# Designing a Minibinder Against a Perkinsus Steroid-Binding Protein

A methionine sits on a loop at one side of this binding site, with aromatic side chains and a lysine nearby. It belongs to our target, a putative membrane steroid-binding protein from Perkinsus, possibly represented here by just one domain.

Target sequence: MYMGLKGKVYDVTKSPMLGVPGEHYAKIWAGKDCTVSMCLLSLKAEDANRTDWDAIQKEKPQYRKTLLSWVKHFHDKYPVVGYVEEYITDGRDLEAEDKQDWIEIEEIEKAKAAEKAAILEKNRKEAAAKKTAAK

Starting 90-residue minibinder: GREERRRDKALAREILDMLAPATEIAGEEQRDRLNDAADGYLELLADAMARLIPRMGREVRRFRRELRRDGKSKREIMRFIREVRRELRR

Modelled complex:
Amino acid sequence: MYMGLKGKVYDVTKSPMLGVPGEHYAKIWAGKDCTVSMCLLSLKAEDANRTDWDAIQKEKPQYRKTLLSWVKHFHDKYPVVGYVEEYITDGRDLEAEDKQDWIEIEEIEKAKAAEKAAILEKNRKEAAAKKTAAK
Amino acid sequence: GREERRRDKALAREILDMLAPATEIAGEEQRDRLNDAADGYLELLADAMARLIPRMGREVRRFRRELRRDGKSKREIMRFIREVRRELRR
């Protein structure tokens, strides 16, 4: 069971949600390029067939950020087994794009970790303040 | 039996592993899109959780109804995800 995401083909066979033919979201995404779906956070079947992902990524910085976070998620869970043919025949420098993508992915992951740490620190301070006030 | 429970647990975890990153990375301008996606993920999650932990199935359906009615913030969705993950570890 294969899914395309940002020029790469991922083997999602082991996923109970994506890798079981005719079930769950495999109905929508199996054998499809899901790049636009991931940009838009969309589960709609009509978005699974779209090829305008370059334009979509450029409409808002957040769409590219969203897409790259999904790229990391898939990369961490599923093996890359190939490349989307449309990307190869477009004359793109996929190696250069991948390098830039992973630079940006690392920046996104650092920002997420910092936000999480700040939320935890805020929660600790609020809990301590309530405990002191209750005294 | 045991195989079905293991499969449902894996399914619930996979659903949360899609919903959590969607929630973490969504910007404020994507709140409506996030809530639409969460509605879909929560539907599947409710079914899986109902088979594993019936009380949690009811809790997921309640949260989904509230989300459909009023929307949910990023913080509210993440807090609920952490609650379901906690229950799956038991």
């Amino acid at each position: 069971m294969y899914m395309g995401l940002k020029g790469k083909v991922y083997d999602v066979t082991k996923s109970p949600m994506l890798g079981v033919p005719g079930e769950h979201y495999a109905k929508i995404w199996a054998g499809k390029d899901c790049t636009v779906s991931m940009c838009l956070l969309s589960l709609k079947a009509e978005d699974a067939n779209r090829t305008d992902w370059d334009a979509i990524q450029k409409e808002k910085p957040q769409y590219r950020k969203t897409l790259l976070s999904w790229v990391k998620h898939f990369h961490d869970k599923y093996p890359v087994v190939g490349y989307v043919e449309e990307y190869i025949t477009d004359g793109r420098d996929l190696e250069a794009e991948d390098k830039q993508d992973w630079i940006e992915i690392e920046e996104i992951e650092k920002a997420k970790a910092a936000e999480k740490a700040a939320i935890l620190e805020k929660n600790r301070k609020e809990a301590a303040a309530k405990k002191t006030a209750a005294k | 039996g045991r195989e079905e429970r293991r499969r449902d647990k894996a399914l619930a975890r996979e659903i949360l592993d899609m919903l959590a990153p969607a929630t973490e990375i969504a910007g404020e301008e994507q709140r409506d899109r996030l809530n639409d996606a969460a509605d879909g993920y929560l539907e599947l999650l409710a079914d899986a959780m109902a088979r594993l932990i019936p009380r949690m199935g009811r809790e997921v359906r309640r949260f989904r109804r509230e989300l459909r009615r009023d929307g949910k913030s990023k913080r509210e969705i993440m807090r609920f995800i952490r609650e379901v993950r906690r229950e799956l570890r038991r």

Every structure and outcome below comes from prediction, with nothing measured in the lab. Each mutant is compared with the parent sequence, meaning the best design so far, and its edits are kept only if it does better.

## The binder's loop and helix contacts

What does Gln30→Ala do? Gln30, in the loop after the binder's first helix, lies against the target's Leu41, Gln62 and Tyr63 and hydrogen-bonds to Gln62 and Thr66.

Result: The mutant underperforms in silico. Alanine only grazes Gln62, so the loop has probably lost a polar anchor.

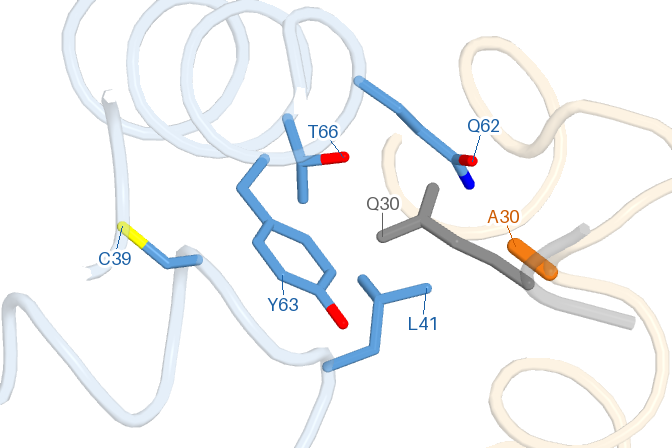
Gln30→Ala near the target's Leu41, Gln62, Tyr63 and Thr66, with the old side chain in gray, the new one in orange and target residues in blue. Each close-up shows one of several predicted models, with close polar atoms joined by dashes; the description keeps to bonds found in a majority of the models.

How does Leu11→Ala fare? On the first helix, Leu11 nestles against the target's Pro16, Met17 and His24.

Result: It underperforms by a wide margin in silico. Alanine loses His24 and hardly reaches the other two, suggesting that this patch needs a larger hydrophobic side chain.

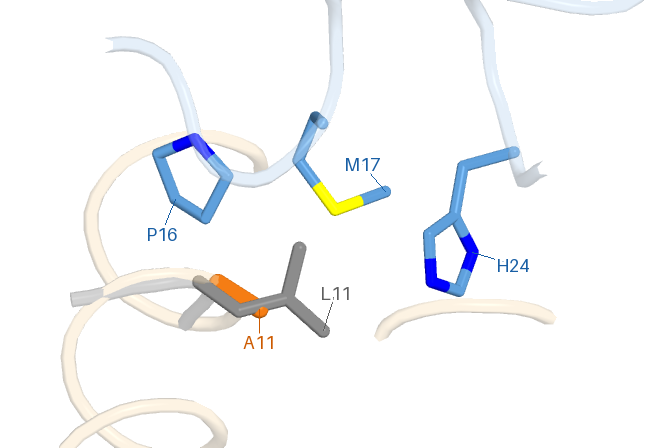
Leu11→Ala beside the target's Pro16, Met17 and His24.

What about Ile15→Lys + Arg75→Val? Ile15 brushes the target's Met17, while Arg75, on the fourth helix, has no lasting target contact.

Result: In silico, the pair underperforms. Lys15 settles against Met17, but the binder's Leu11 and Met18 lose it, and Val75 stays unengaged. Lysine may disturb its neighbors, though either edit could be responsible.

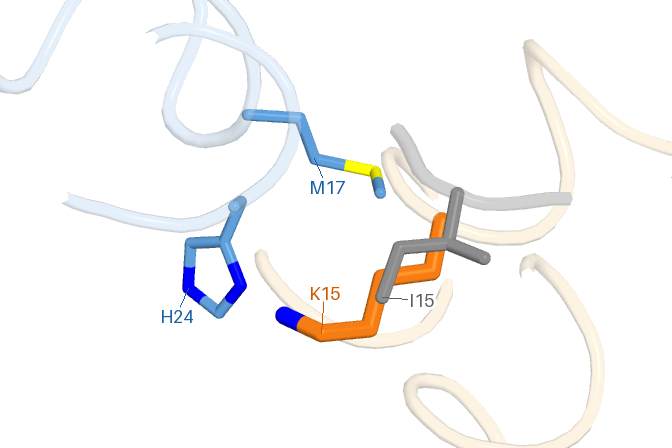
Ile15→Lys near the target's Met17 and His24.

What happens with Glu29→Gly + Leu44→Phe? The loop's Glu29 skims the target's Lys60 and Gln62, and Leu44, on the second helix, rests on the target's His24 and Tyr25.

Result: This mutant underperforms the parent sequence in silico. Gly29 leaves the interface, while Phe44 adds a contact with Met17 and the binder's Met18 loses its own. A crowding ring or a looser loop could explain it.

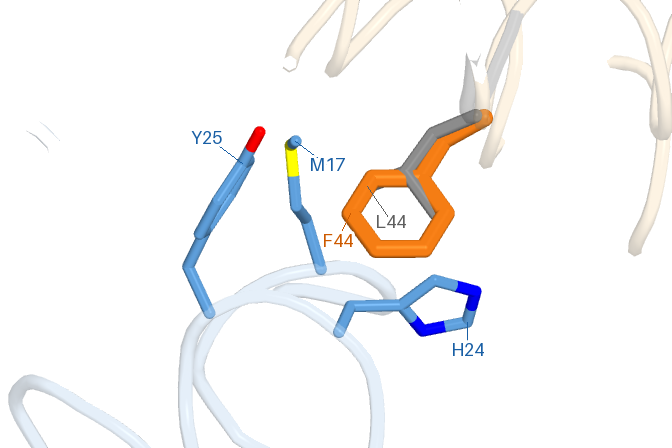
Leu44→Phe beside the target's Met17, His24 and Tyr25.

What does Met18→Val change? The first helix's Met18 reaches the target's Met17, Trp29 and Trp70.

Result: The edit underperforms in silico. Valine keeps Met17 and Trp70 but misses Trp29. A short, branched side chain probably fills this space less well, and it is also less comfortable in a helix.

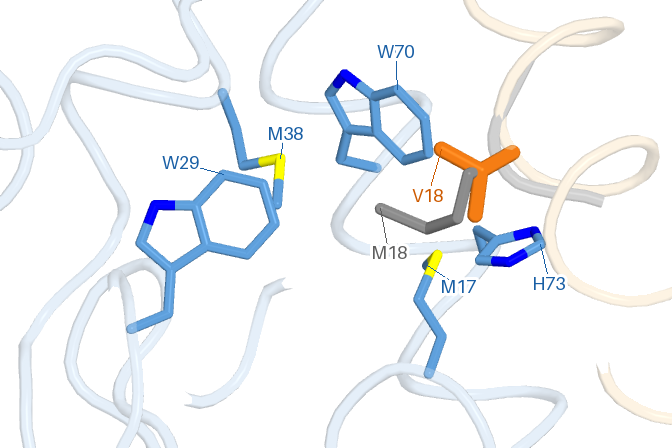
Met18→Val among the target's Met17, Trp29, Trp70 and His73.

How does Glu29→Leu compare? The parent's glutamate makes only glancing contact with the target's Lys60 and Gln62.

Result: It underperforms badly in silico, and the binder can no longer be placed with confidence. Such light contacts do not explain this, although both replacements tried here remove a negative charge near Lys60.

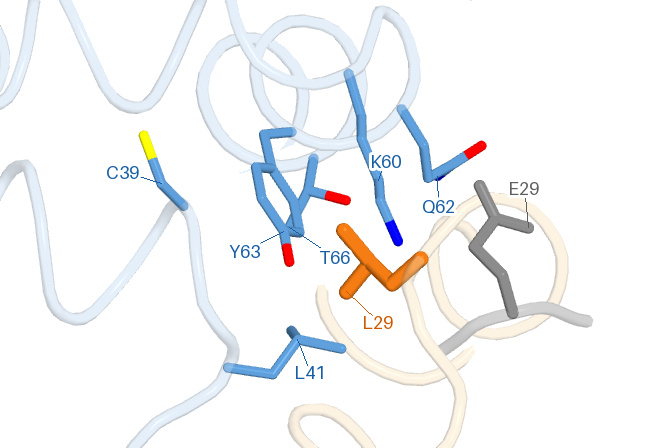
Glu29→Leu laid onto the parent's pose, near the target's Lys60, Gln62 and Tyr63.

## The first helix and the loop beyond it

What follows from Glu14→Asp? Glu14 hydrogen-bonds to the target's Ser15 and Tyr78, lies on Pro16 and Met17, and forms a salt bridge with Lys77.

Result: The mutant outperforms in silico and becomes the parent sequence. Aspartate gives up Tyr78, keeps the other partners and gains a hydrogen bond to the Met17 backbone. The shorter acid seems to seat the helix more snugly, since the binder's Ile15, Pro21 and Ile25 also gain contacts.

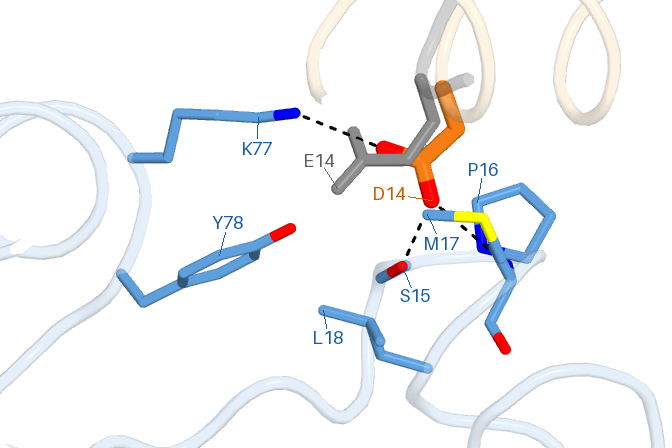
Glu14→Asp beside the target's Ser15, Pro16, Met17, Lys77 and Tyr78.

Where does Ala26→Gly lead? This loop alanine only brushes the target's Leu41 and Gln62.

Result: In silico, it underperforms heavily. Gly26 has no steady partner, and the binder's Ala22 and Ile25 both lose the target's Trp70. Glycine's flexibility may unsettle the end of the helix.

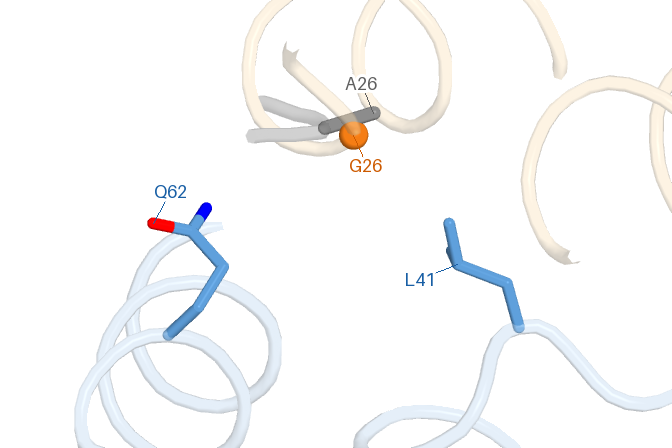
Ala26→Gly near the target's Leu41 and Gln62.

What about Ile25→Val? At the end of the first helix, Ile25 covers the target's Thr66, Ser69 and Trp70 and makes a backbone hydrogen bond to Gln62.

Result: Valine underperforms in silico. It holds the same partners except Trp70, so isoleucine's extra carbon probably supplies the reach to that ring.

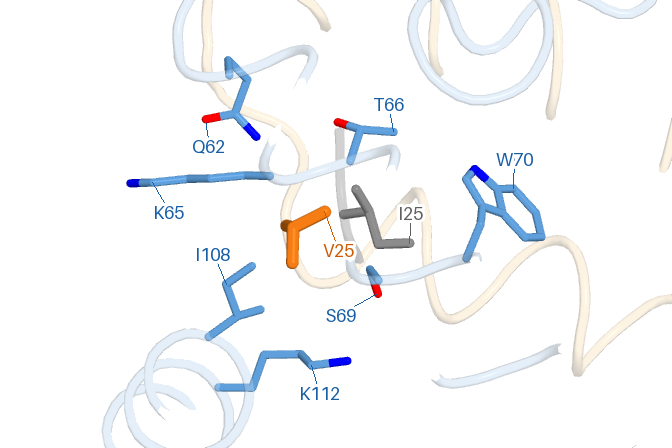
Ile25→Val beside the target's Gln62, Thr66, Ser69 and Trp70.

What does Asp14→Asn do? The binder's aspartate hydrogen-bonds to the target's Ser15 and Met17 backbone, sits against Pro16 and pairs with Lys77.

Result: The amide underperforms the acid in silico. Asparagine preserves the hydrogen bonds but loses the salt bridge and some packing. Taken with the glutamate comparison, this suggests that both charge and short length matter.

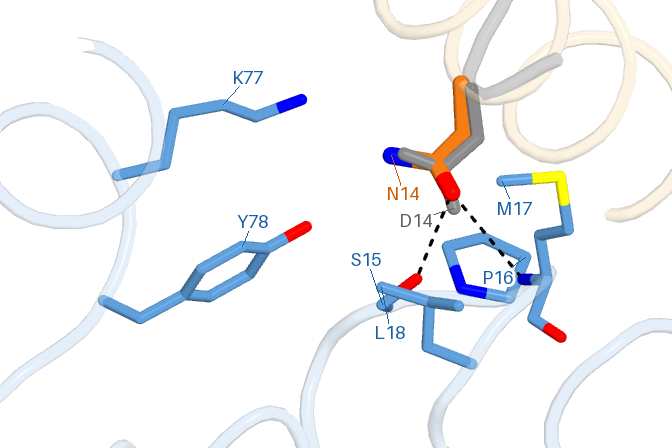
Asp14→Asn beside the target's Ser15, Pro16, Met17 and Lys77.

## The two helices facing the target

How does Ala22→Phe + Gly40→Ile fare? Ala22 rests on the target's Trp70, and the backbone of Gly40, in the second helix, hydrogen-bonds to the target's Tyr25.

Result: The mutant drastically underperforms in silico, with no reliable binding arrangement predicted. Both edits put bulk where tiny residues approach the target closely, so either may clash.

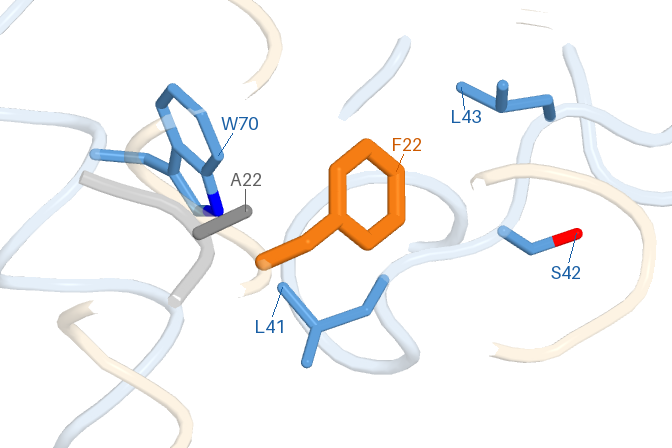
Ala22→Phe laid onto the parent's pose, with the target's Leu41, Ser42, Leu43 and Trp70.

What comes of Leu11→Glu + Ala37→Thr? Leu11 covers the target's Pro16, Met17 and His24, while the second helix's Ala37 meets the target's Leu43.

Result: Together they underperform sharply in silico. Glu11 retains only Met17, while Thr37 keeps Leu43 and hydrogen-bonds to the target's Leu41 backbone. A charge on a largely nonpolar patch is a plausible cost, but threonine may contribute too.

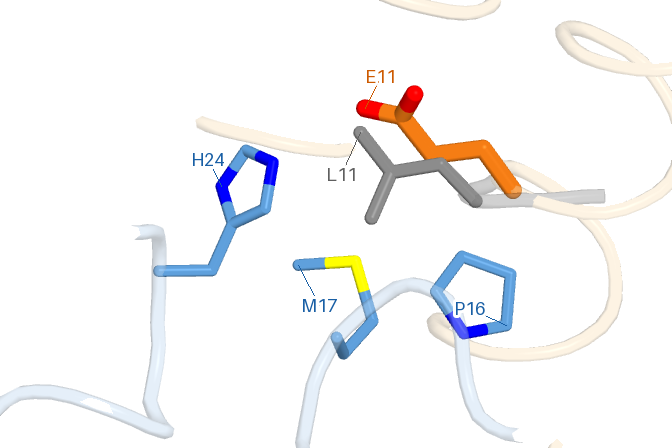
Leu11→Glu near the target's Pro16, Met17 and His24.

And Leu11→Val + Ile15→Asp? Both original residues lean on the target's Met17, with Leu11 also reaching Pro16 and His24.

Result: This pair underperforms by a large margin in silico. Val11 misses His24. Asp15 stays on Met17 and hydrogen-bonds to the target's Tyr25, but the binder's Gly40 loses its bond to that tyrosine, and Met18 and Tyr41 lose Met17. The hydrophobic cluster appears to loosen, through either edit or both.

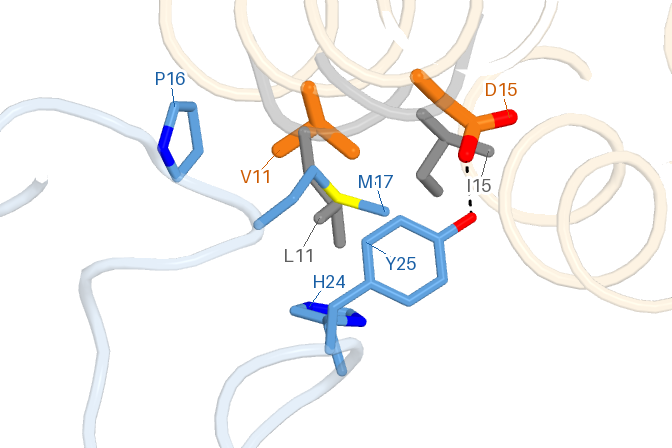
Leu11→Val + Ile15→Asp around the target's Pro16, Met17, His24 and Tyr25.

What does Ala10→Phe change? On the first helix, Ala10 just grazes the target's Pro16.

Result: It roughly matches the parent sequence in silico and is not kept. The ring lies against Pro16, but the binder's Asp14 loses its packing on Met17. This edge position seems to tolerate bulk without rewarding it.

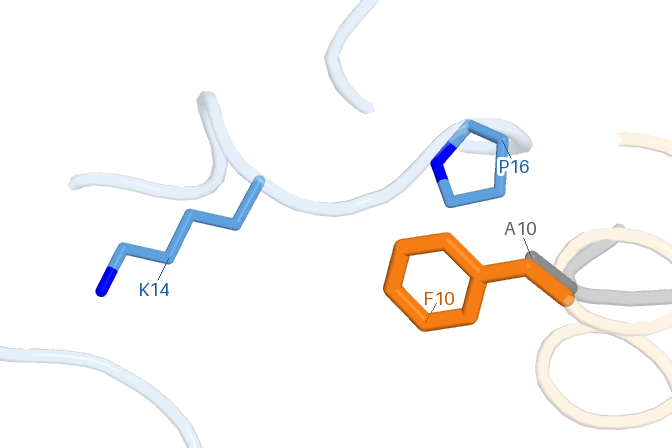
Ala10→Phe beside the target's Lys14 and Pro16.

What happens with Gly27→Ser + Tyr41→Glu? The loop's Gly27 skims the target's Gln62, and Tyr41, on the second helix, spans the target's Met17, Tyr25 and Leu43.

Result: The mutant underperforms severely in silico. Ser27 remains at the fringe of Gln62, and Glu41 keeps Met17 and Tyr25 but loses Leu43. An acid probably suits this greasy surface poorly, though the serine's share is unknown.

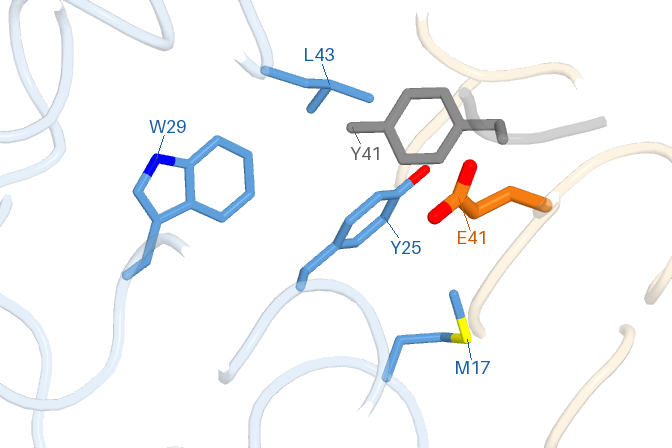
Tyr41→Glu among the target's Met17, Tyr25, Trp29 and Leu43.

How does Asp14→Glu + Gly27→Ser compare? Asp14 engages the target's Ser15, Pro16, Met17 and Lys77, while Gly27 lightly touches Gln62.

Result: In silico, it greatly underperforms. Glu14 trades the Met17 backbone bond for Tyr78. Ser27 presses on Gln62, and the binder's Gln30 loses its hold there. The gap is wider than glutamate showed alone, so serine probably adds a cost, perhaps because the loop needs glycine's backbone freedom.

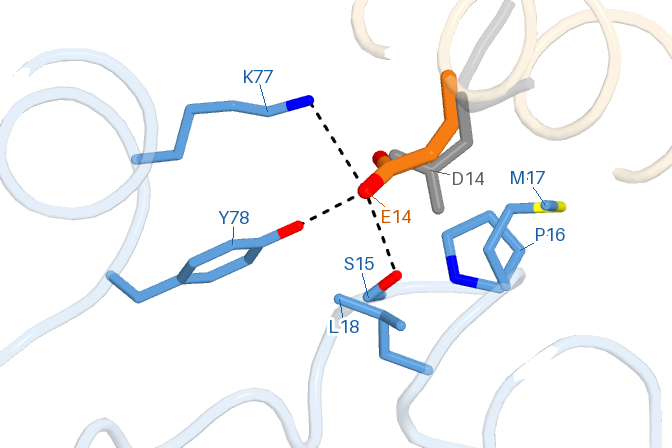
Asp14→Glu beside the target's Ser15, Pro16, Met17, Lys77 and Tyr78.

What about Ala37→Val? The binder's alanine sits against the target's Leu43.

Result: Valine underperforms by a long way in silico. It touches the target's Leu41 as well as Leu43, but the binder's Leu11 loses His24 and Met18 loses Trp29. A branched side chain may shift the helices, which would also fit the threonine mutant.

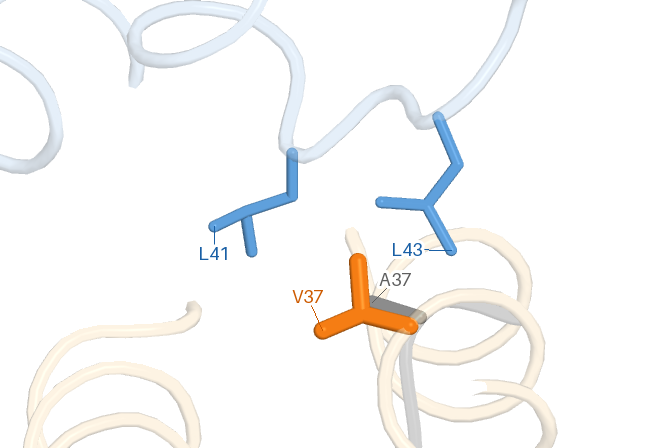
Ala37→Val beside the target's Leu41 and Leu43.

What does Arg13→Phe + Pro21→His do? Both lie in the first helix, where Arg13 has no steady partner and Pro21 contacts the target's Trp70 and His73.

Result: The mutant outperforms in silico, and both edits are kept. His21 retains those contacts, adds the target's Ser69 and hydrogen-bonds to its backbone, while Phe13 stays off the interface. Some contacts go, including the binder's Met18 with Trp29. Histidine's new bond and the removal of a mid-helix proline are plausible reasons for the gain, but neither edit is tested alone.

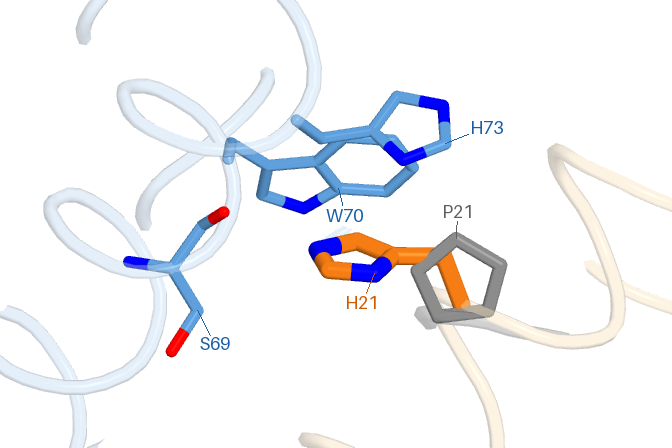
Pro21→His beside the target's Ser69, Trp70 and His73.

## What this target wants from a binder

The best design carries Arg13→Phe + Glu14→Asp + Pro21→His and far outperforms the starting design in silico.

Final sequence: GREERRRDKALAFDILDMLAHATEIAGEEQRDRLNDAADGYLELLADAMARLIPRMGREVRRFRRELRRDGKSKREIMRFIREVRRELRR

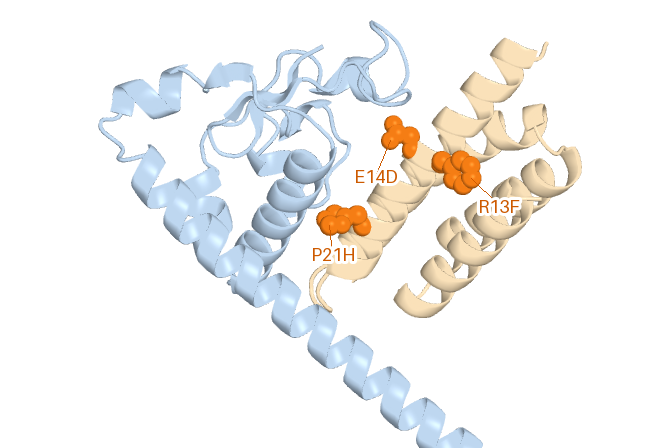
The final complex, with the target in pale blue, the binder in pale orange and side chains that differ from the start as orange spheres.

The predictions favor a hydrophobic collar around the target's Met17, built from the binder's Leu11, Ile15, Met18, Tyr41 and Leu44. The evidence is most direct for leucine at 11 and methionine at 18. Beside that collar, they favor a short acid at binder position 14, reaching the target's Ser15, Met17 backbone and Lys77.

Along the target helix bearing Trp70, the favored binder residues are isoleucine at 25 and, less certainly, histidine at 21. The binder's loop does best with Ala26, Glu29, a hydrogen-bonding Gln30 and probably Gly27.

The predictions also favor keeping the binder's Ala37 small, and probably Ala22 and Gly40 too. They argue against shortening the hydrophobic anchors, neutralizing position 14 and, on the evidence of paired edits, putting charges into the collar. Extra contact alone is a poor guide: several mutants touch more of the target at the edited position and gain nothing in silico.